Side-chain swaps in a minibinder against a response regulator

The target was a response regulator transcription factor from Eubacteriales.

Target sequence: MKAHIGIHARLGQREQGSRQEECLAFGDLKIYPKAYRVFLKDKEIALANREFELLLFLASNPNIVFSKETLFERIWGMDALGDSATVMAHVNRIREKLKDPSDDREYIQTVWGAGYRFCAE

Starting binder sequence: SIIIFKLKNKPEKIKGKYLDGDIYYYYVLMSYDKDTGIFTVTMTFVDKNGNTSSYTEKVEVPEEQVDEALDWYLDELGVSREDVEVQ

The two are predicted to dock like this:
Amino acid sequence: MKAHIGIHARLGQREQGSRQEECLAFGDLKIYPKAYRVFLKDKEIALANREFELLLFLASNPNIVFSKETLFERIWGMDALGDSATVMAHVNRIREKLKDPSDDREYIQTVWGAGYRFCAE
Amino acid sequence: SIIIFKLKNKPEKIKGKYLDGDIYYYYVLMSYDKDTGIFTVTMTFVDKNGNTSSYTEKVEVPEEQVDEALDWYLDELGVSREDVEVQ
């Protein structure tokens, strides 16, 4: 899979009466960038807009560590008010929403001393 | 055994920024479990109505690097080392 938009669907496959959408897929997690929708084991996970954007950015750049400062600038912009606690809160809100009692996989990893990384595996 | 790093005083409200609503302030509790090697950071966010939300982050840290990890988190959160006591 490429780090950005990945094509998950098989050639020629289309859903009945709807357009095929590009998605990023990581095991049970599926992210649809254009629809702003996320599914875990086929259940939709409700994310706030900034939570979705942060998840999408990390998942689009898997296995790359980003500092909290960089993530803040990329997601909130250079003119926004905020800090590293803003990023930490959003990461941990995403983690809580992606918890699955039957699976202890962590999609976003903390690399202390450096920042956050999306684990593609 | 567990080492606890807590604020000596009630925080003079470490103001968070707007995320999707008003966060009025937050405070932190950090700890290290020598038996598991897990460093834990718990942030508690308080809105203007007094409602709280807590989030916990955990990382593996070798015991000899606990002070470095503590300093990193304190710096990221804008908390001075002098405001922290060890228990």

Every structure and binding effect described here was computed, and none was measured.

1. Against the target, Glu57 to Asp with Ala69 to Gly made for a far worse predicted binder. On binder strand 5, the shorter Asp57 kept the salt bridge to target Arg95 and the hydrogen bond to Thr110, but lost those to Asn92 and Tyr116. In the binder's helix, Gly69 scarcely reached target Trp112, which also lost binder Glu60, Gln65 and Glu68. Removing a methyl group may have loosened that pocket, although the paired swaps left the cause open.

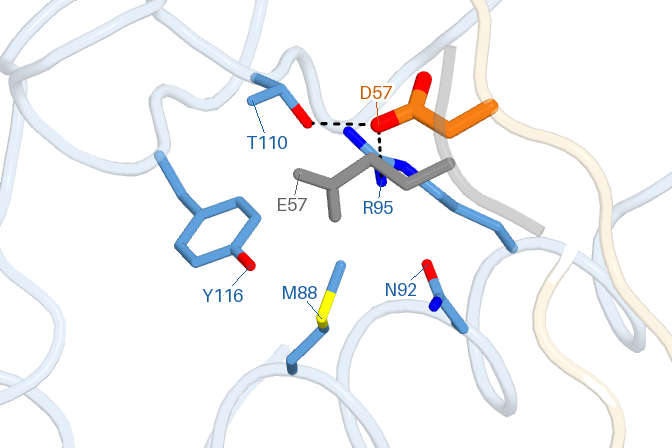
Binder Glu57 (gray) to Asp (orange), with target Asn92, Arg95, Thr110 and Tyr116 among the residues in blue. Throughout, dashed lines are the polar contacts of just the one model drawn; the text goes by what most predictions agree on, which may be fewer bonds.

2. The model's output for Val61 to Ile with Trp72 to Leu was greatly impaired binding. The binder's helical Trp72 had lain across target Trp112, Gly113 and Ala114, whereas Leu72 found no lasting partner. Binder loop residue 61 also drew away from target Trp112, and the pose shifted. Leucine probably could not replace a broad, flat ring, but either swap could have contributed.

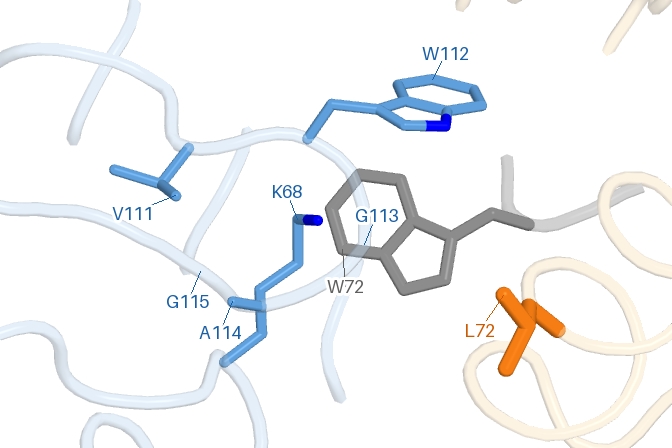
Binder Trp72 to Leu beside target Trp112, Gly113 and Ala114.

3. Carrying Tyr73 to Phe, the binder was predicted to attach with about equal firmness. Without its hydroxyl, this helix ring still rested on target Met88 and also reached Thr110 and Trp112, while binder Glu57 lost its hydrogen bond to target Tyr116. The hydroxyl appeared dispensable, but the swap was not kept.

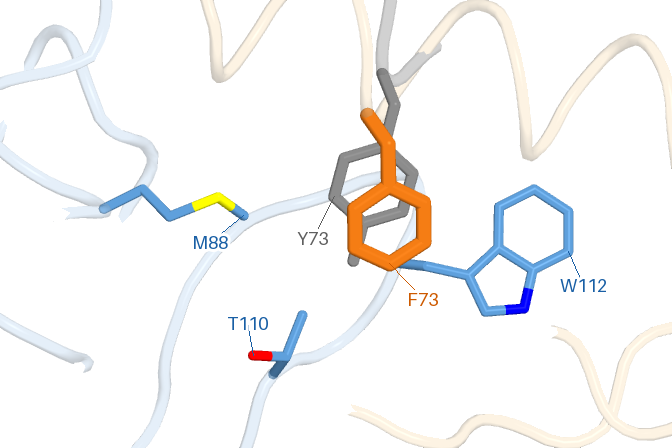
Binder Tyr73 to Phe with target Met88, Thr110 and Trp112.

4. Glu57 to Phe with Tyr73 to Glu made for a much poorer binder in the prediction. The mutant could not be placed reliably on the target, so its contacts were unknown. One swap removed the carboxylate paired with target Arg95, and the other put a charge where a ring had covered target Met88. Both were plausible costs.

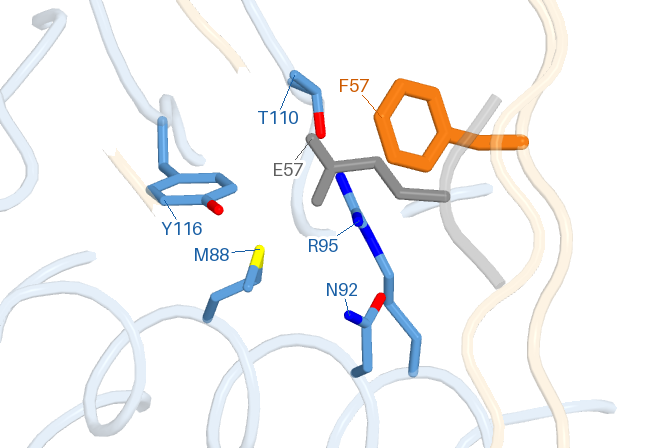
Binder Glu57 to Phe with target Asn92, Arg95, Thr110 and Tyr116.

5. For Asp20 to Asn, the model gave essentially unaltered binding. The binder's loop aspartate had only grazed target Arg50, and asparagine held no stable contact, so the charge seemed to matter little in this pose. The starting sequence remained the best design so far.

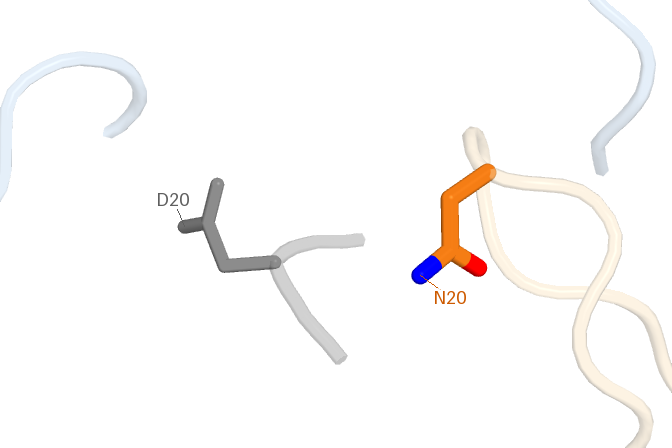
Binder Asp20 to Asn, with the old binder overlaid on the new pose and no target residue near enough to draw.

6. With Ala69 to Lys, the binder was expected to attach far less firmly. Its small helix alanine had sat directly against target Trp112, and no dependable complex emerged with lysine. A long, charged side chain probably did not fit so close to the indole ring.

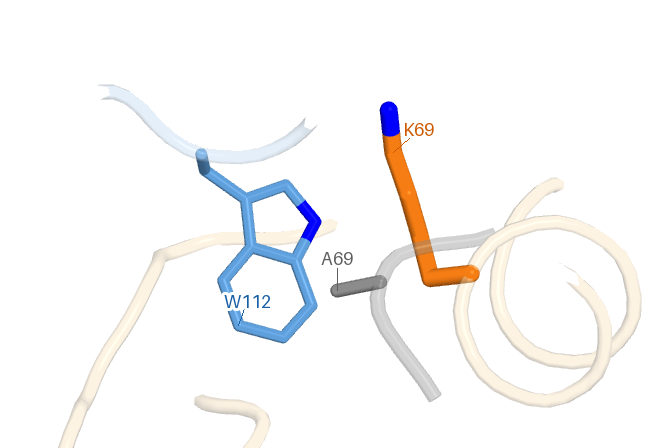
Binder Ala69 to Lys next to target Trp112.

7. Tyr73 to Glu alone made for a far worse predicted binder. The tyrosine had lain against target Met88, while glutamate only brushed target Lys68, Met88 and Trp112. Binder Glu60, Val61 and Gln65 also let go of that tryptophan. Since phenylalanine had been tolerated, this position appeared to need a large nonpolar face.

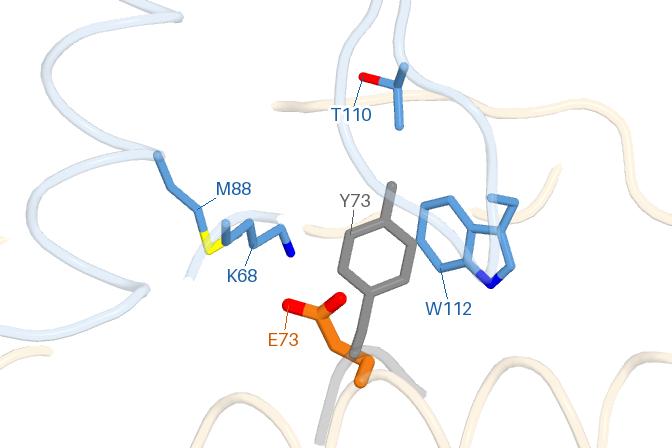
Binder Tyr73 to Glu with target Lys68, Met88, Thr110 and Trp112.

8. The model's output for Met30 to Leu was improved binding. Neither side chain, on binder strand 3, kept in touch with the target, so direct contacts did not explain the gain. The less flexible leucine may have suited the binder's own fold. This mutant became the best design so far.

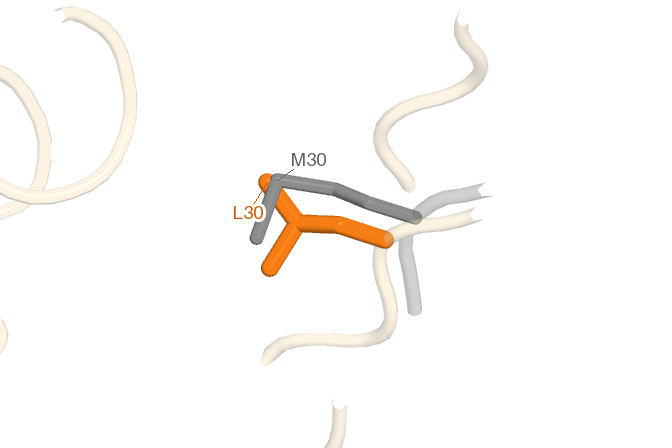
Binder Met30 to Leu, with no target residue close enough to show.

9. Carrying Met43 to Leu and Trp72 to Met, the binder was predicted to hold much less firmly. On strand 4, Leu43 kept target Ala85 and Met88 but lost Ala89. Met72 still met target Trp112 and Gly113, but gave up Ala114 and a hydrogen bond to the Gly113 backbone, which methionine's side chain cannot donate. Binder Glu57 also lost its salt bridge to target Arg95. Neither swap could be blamed alone.

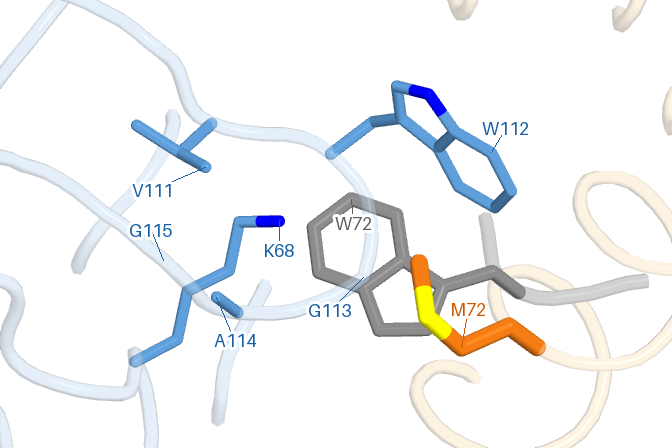
Binder Trp72 to Met beside target Trp112, Gly113 and Ala114.

10. Against the target, Leu19 to Val with Gln65 to Glu made for a worse modelled binder. Both lay in binder loops. Leu19 had lightly touched target Thr86, Ala89, His90 and Arg93, which the shorter valine no longer steadily reached, while Glu65 stayed against target Trp112. Binder Glu57 lost its hydrogen bond to target Asn92. Either the reduced reach or the new charge might have mattered.

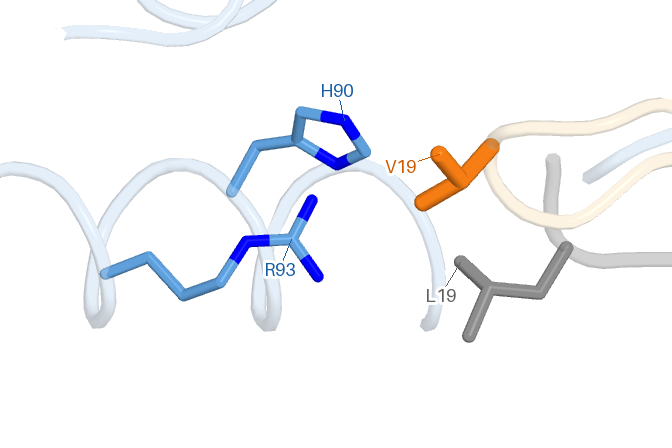
Binder Leu19 to Val near target His90 and Arg93, with the old binder overlaid on the new pose.

11. For Glu68 to Asp, computed binding was about unaltered. Both acids leaned on target Trp112 from the binder's helix, and the other contacts held. This edge of the pocket apparently tolerated a shorter side chain, but the swap was not retained.

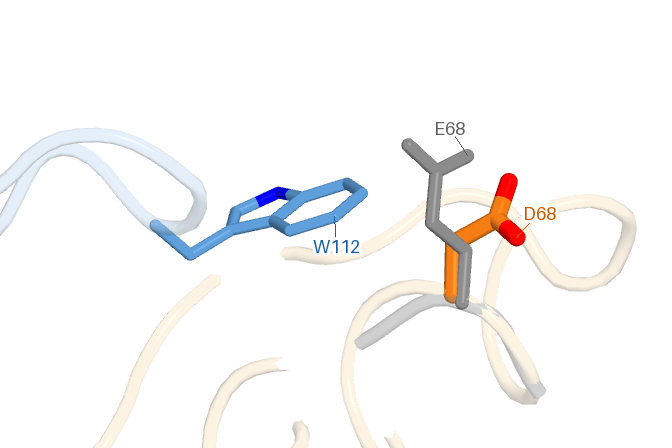
Binder Glu68 to Asp against target Trp112.

12. With Thr56 to Ser, the binder was expected to attach about as firmly as before. Either residue on strand 5 only skimmed target Asn92, so threonine's extra methyl group probably added little to the interface. Threonine stayed.

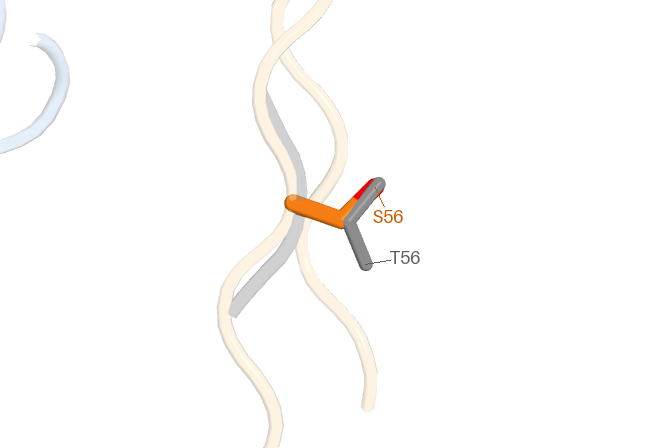
Binder Thr56 to Ser, with no target residue within drawing range.

13. Lys17 to Tyr made for a weaker predicted binder. In the best design so far, this strand 2 lysine formed a salt bridge with target Asp83. Tyrosine instead lay against target Leu81 and Gly82 and made a backbone hydrogen bond to Thr86, while binder Met43 lost target Ala85. The new contacts apparently did not repay the lost charge pair.

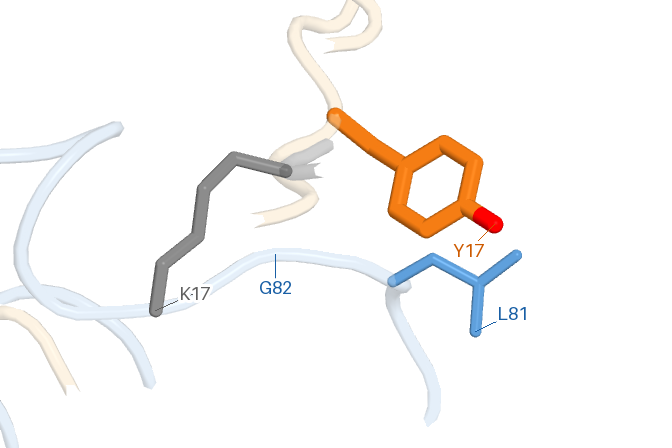
Binder Lys17 to Tyr near target Leu81 and Gly82, with the old binder overlaid on the new pose.

14. The model's output for Tyr18 to Leu was impaired binding. Also on strand 2, the tyrosine had rested on target Leu81 and made a backbone hydrogen bond to target Thr86. Leucine did neither, suggesting that the ring helped hold this stretch of binder backbone against the target.

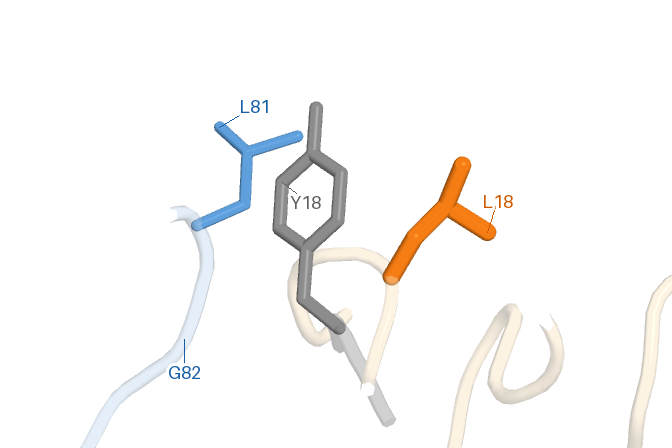
Binder Tyr18 to Leu near target Leu81 and Gly82.

15. Carrying Phe45 to Tyr, the binder was predicted to attach with similar firmness. The strand 4 ring stayed on target Ala89 and added packing and a hydrogen bond with Asn92. However, the pose shifted, and binder Tyr55 traded its hydrogen bond to target Arg93 and contact with Ala89 for Asn92, Arg95 and Lys99. Gains and losses seemed to cancel, and phenylalanine stayed.

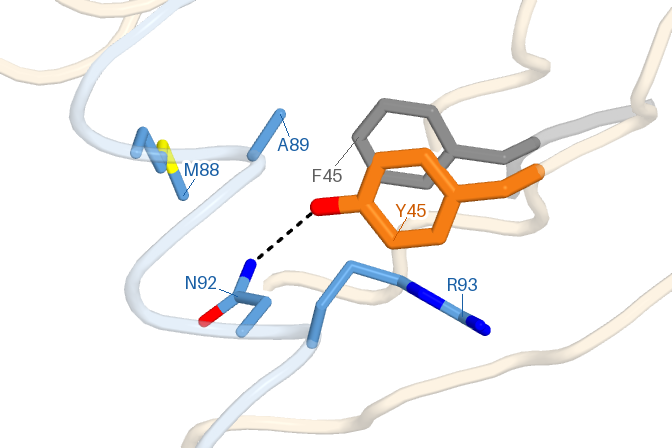
Binder Phe45 to Tyr with target Met88, Ala89, Asn92 and Arg93, the old binder overlaid on the new pose.

16. Against the target, Glu57 to Asp alone made for a better predicted binder. Asp57 kept the salt bridge to target Arg95 and hydrogen bonded to Thr110 in place of Asn92 and Tyr116. The pose moved, bringing binder Phe45 onto target Asn92 and Arg93, and binder Ser53 into a hydrogen bond with that arginine. The shorter acid perhaps let the sheet settle more favorably, and it was carried forward. This pointed to Gly69 as the likely problem in mutant 1, although that mutant also lacked Leu30.

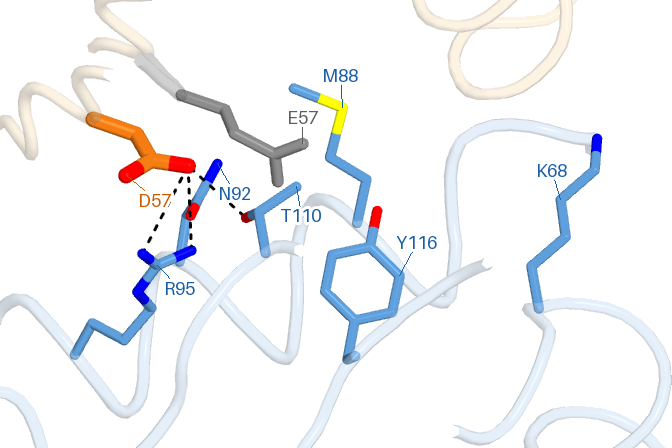
Binder Glu57 to Asp with target Asn92, Arg95, Thr110 and Tyr116.

17. For Gln65 to Glu, the model returned roughly unaltered binding. The similarly shaped loop side chains both lay against target Trp112, and binder Glu76 gained contact with target Tyr116. The swap was not kept, but its tolerance here made Val19 the likelier cause of the decline in mutant 10.

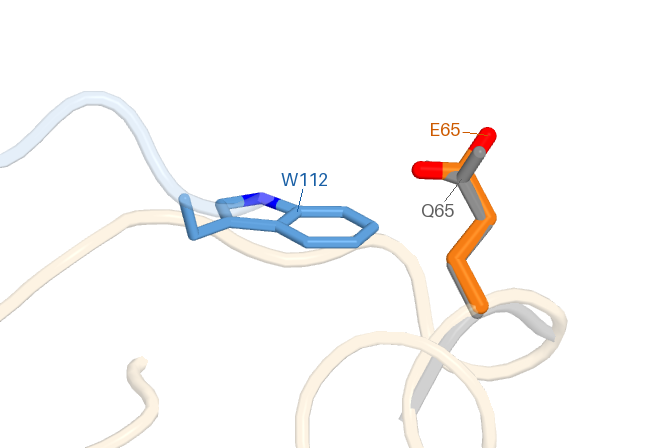
Binder Gln65 to Glu against target Trp112.

18. With Glu12 to Asn and Leu29 to Asp, the binder was expected to attach more firmly. Neither position, in a loop and strand 3 respectively, had a lasting target contact before or after. Elsewhere, binder Tyr18 gained a hydrogen bond to target Glu51, and binder Asp20 gained one to target His90 while nearing the like charge of Glu51. The benefit was presumably indirect and could not be assigned to either swap. Both entered the best design so far.

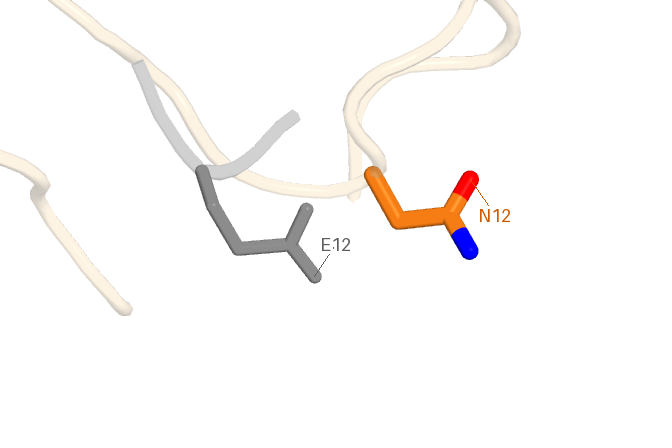
Binder Glu12 to Asn, with the old binder overlaid on the new pose and no target residue near enough to draw.

19. Met43 to Val made for a far worse predicted binder. Methionine had stretched from strand 4 across target Met88, Ala89 and Asn92, whereas valine only grazed Asn92. Binder Tyr18 also lost target Glu51, His90 and Arg93. A short, branched side chain probably could not span the gap to this target helix, and the swap was dropped.

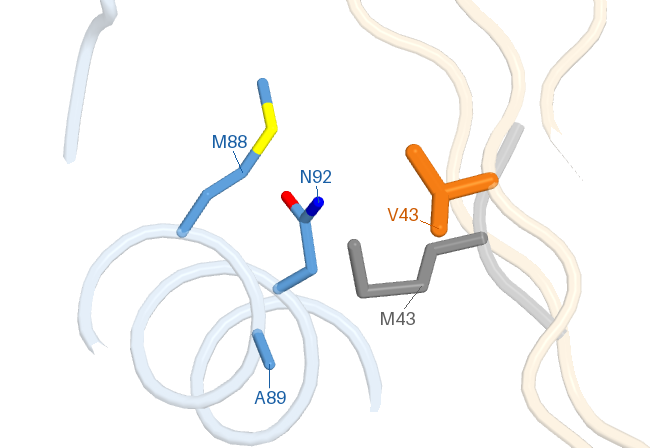
Binder Met43 to Val with target Met88, Ala89 and Asn92.

The best design overall was mutant 18, which carried Glu12 to Asn, Leu29 to Asp, Met30 to Leu and Glu57 to Asp. It was predicted to bind far better than the start, with a confidently modelled interface.

Final binder sequence: SIIIFKLKNKPNKIKGKYLDGDIYYYYVDLSYDKDTGIFTVTMTFVDKNGNTSSYTDKVEVPEEQVDEALDWYLDELGVSREDVEVQ

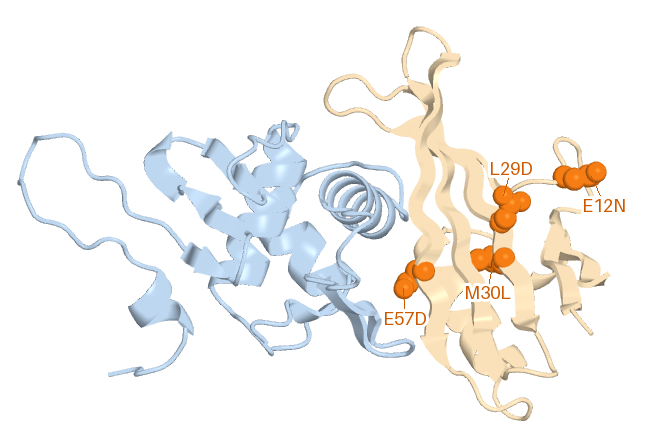
The final complex, with the target pale blue, the binder pale orange and side chains that differ from the start as orange spheres.

The predictions favored a close-fitting pocket around target Trp112, lined by binder Val59, Val61, Gln65, Glu68, Ala69, Trp72 and Tyr73, with a backbone hydrogen bond from Glu60. Binder position 69 suited a small alanine, and position 73 an aromatic ring. Tryptophan seemed preferable at 72, although it was only replaced in paired swaps. Positions 65 and 68 accepted conservative changes.

Along the target helix from Met88 to Glu96, the predictions favored a long nonpolar side chain at binder position 43, aromatic rings at 18 and 45, and a short acid at 57 to pair with target Arg95 and Thr110. They also favored Leu30 and the Asn12 and Asp29 pair, away from the interface. They argued against lysine at binder position 69, glutamate at 73, valine at 43, leucine at 18, tyrosine in place of Lys17 and, less certainly, glycine at 69 or valine at 19.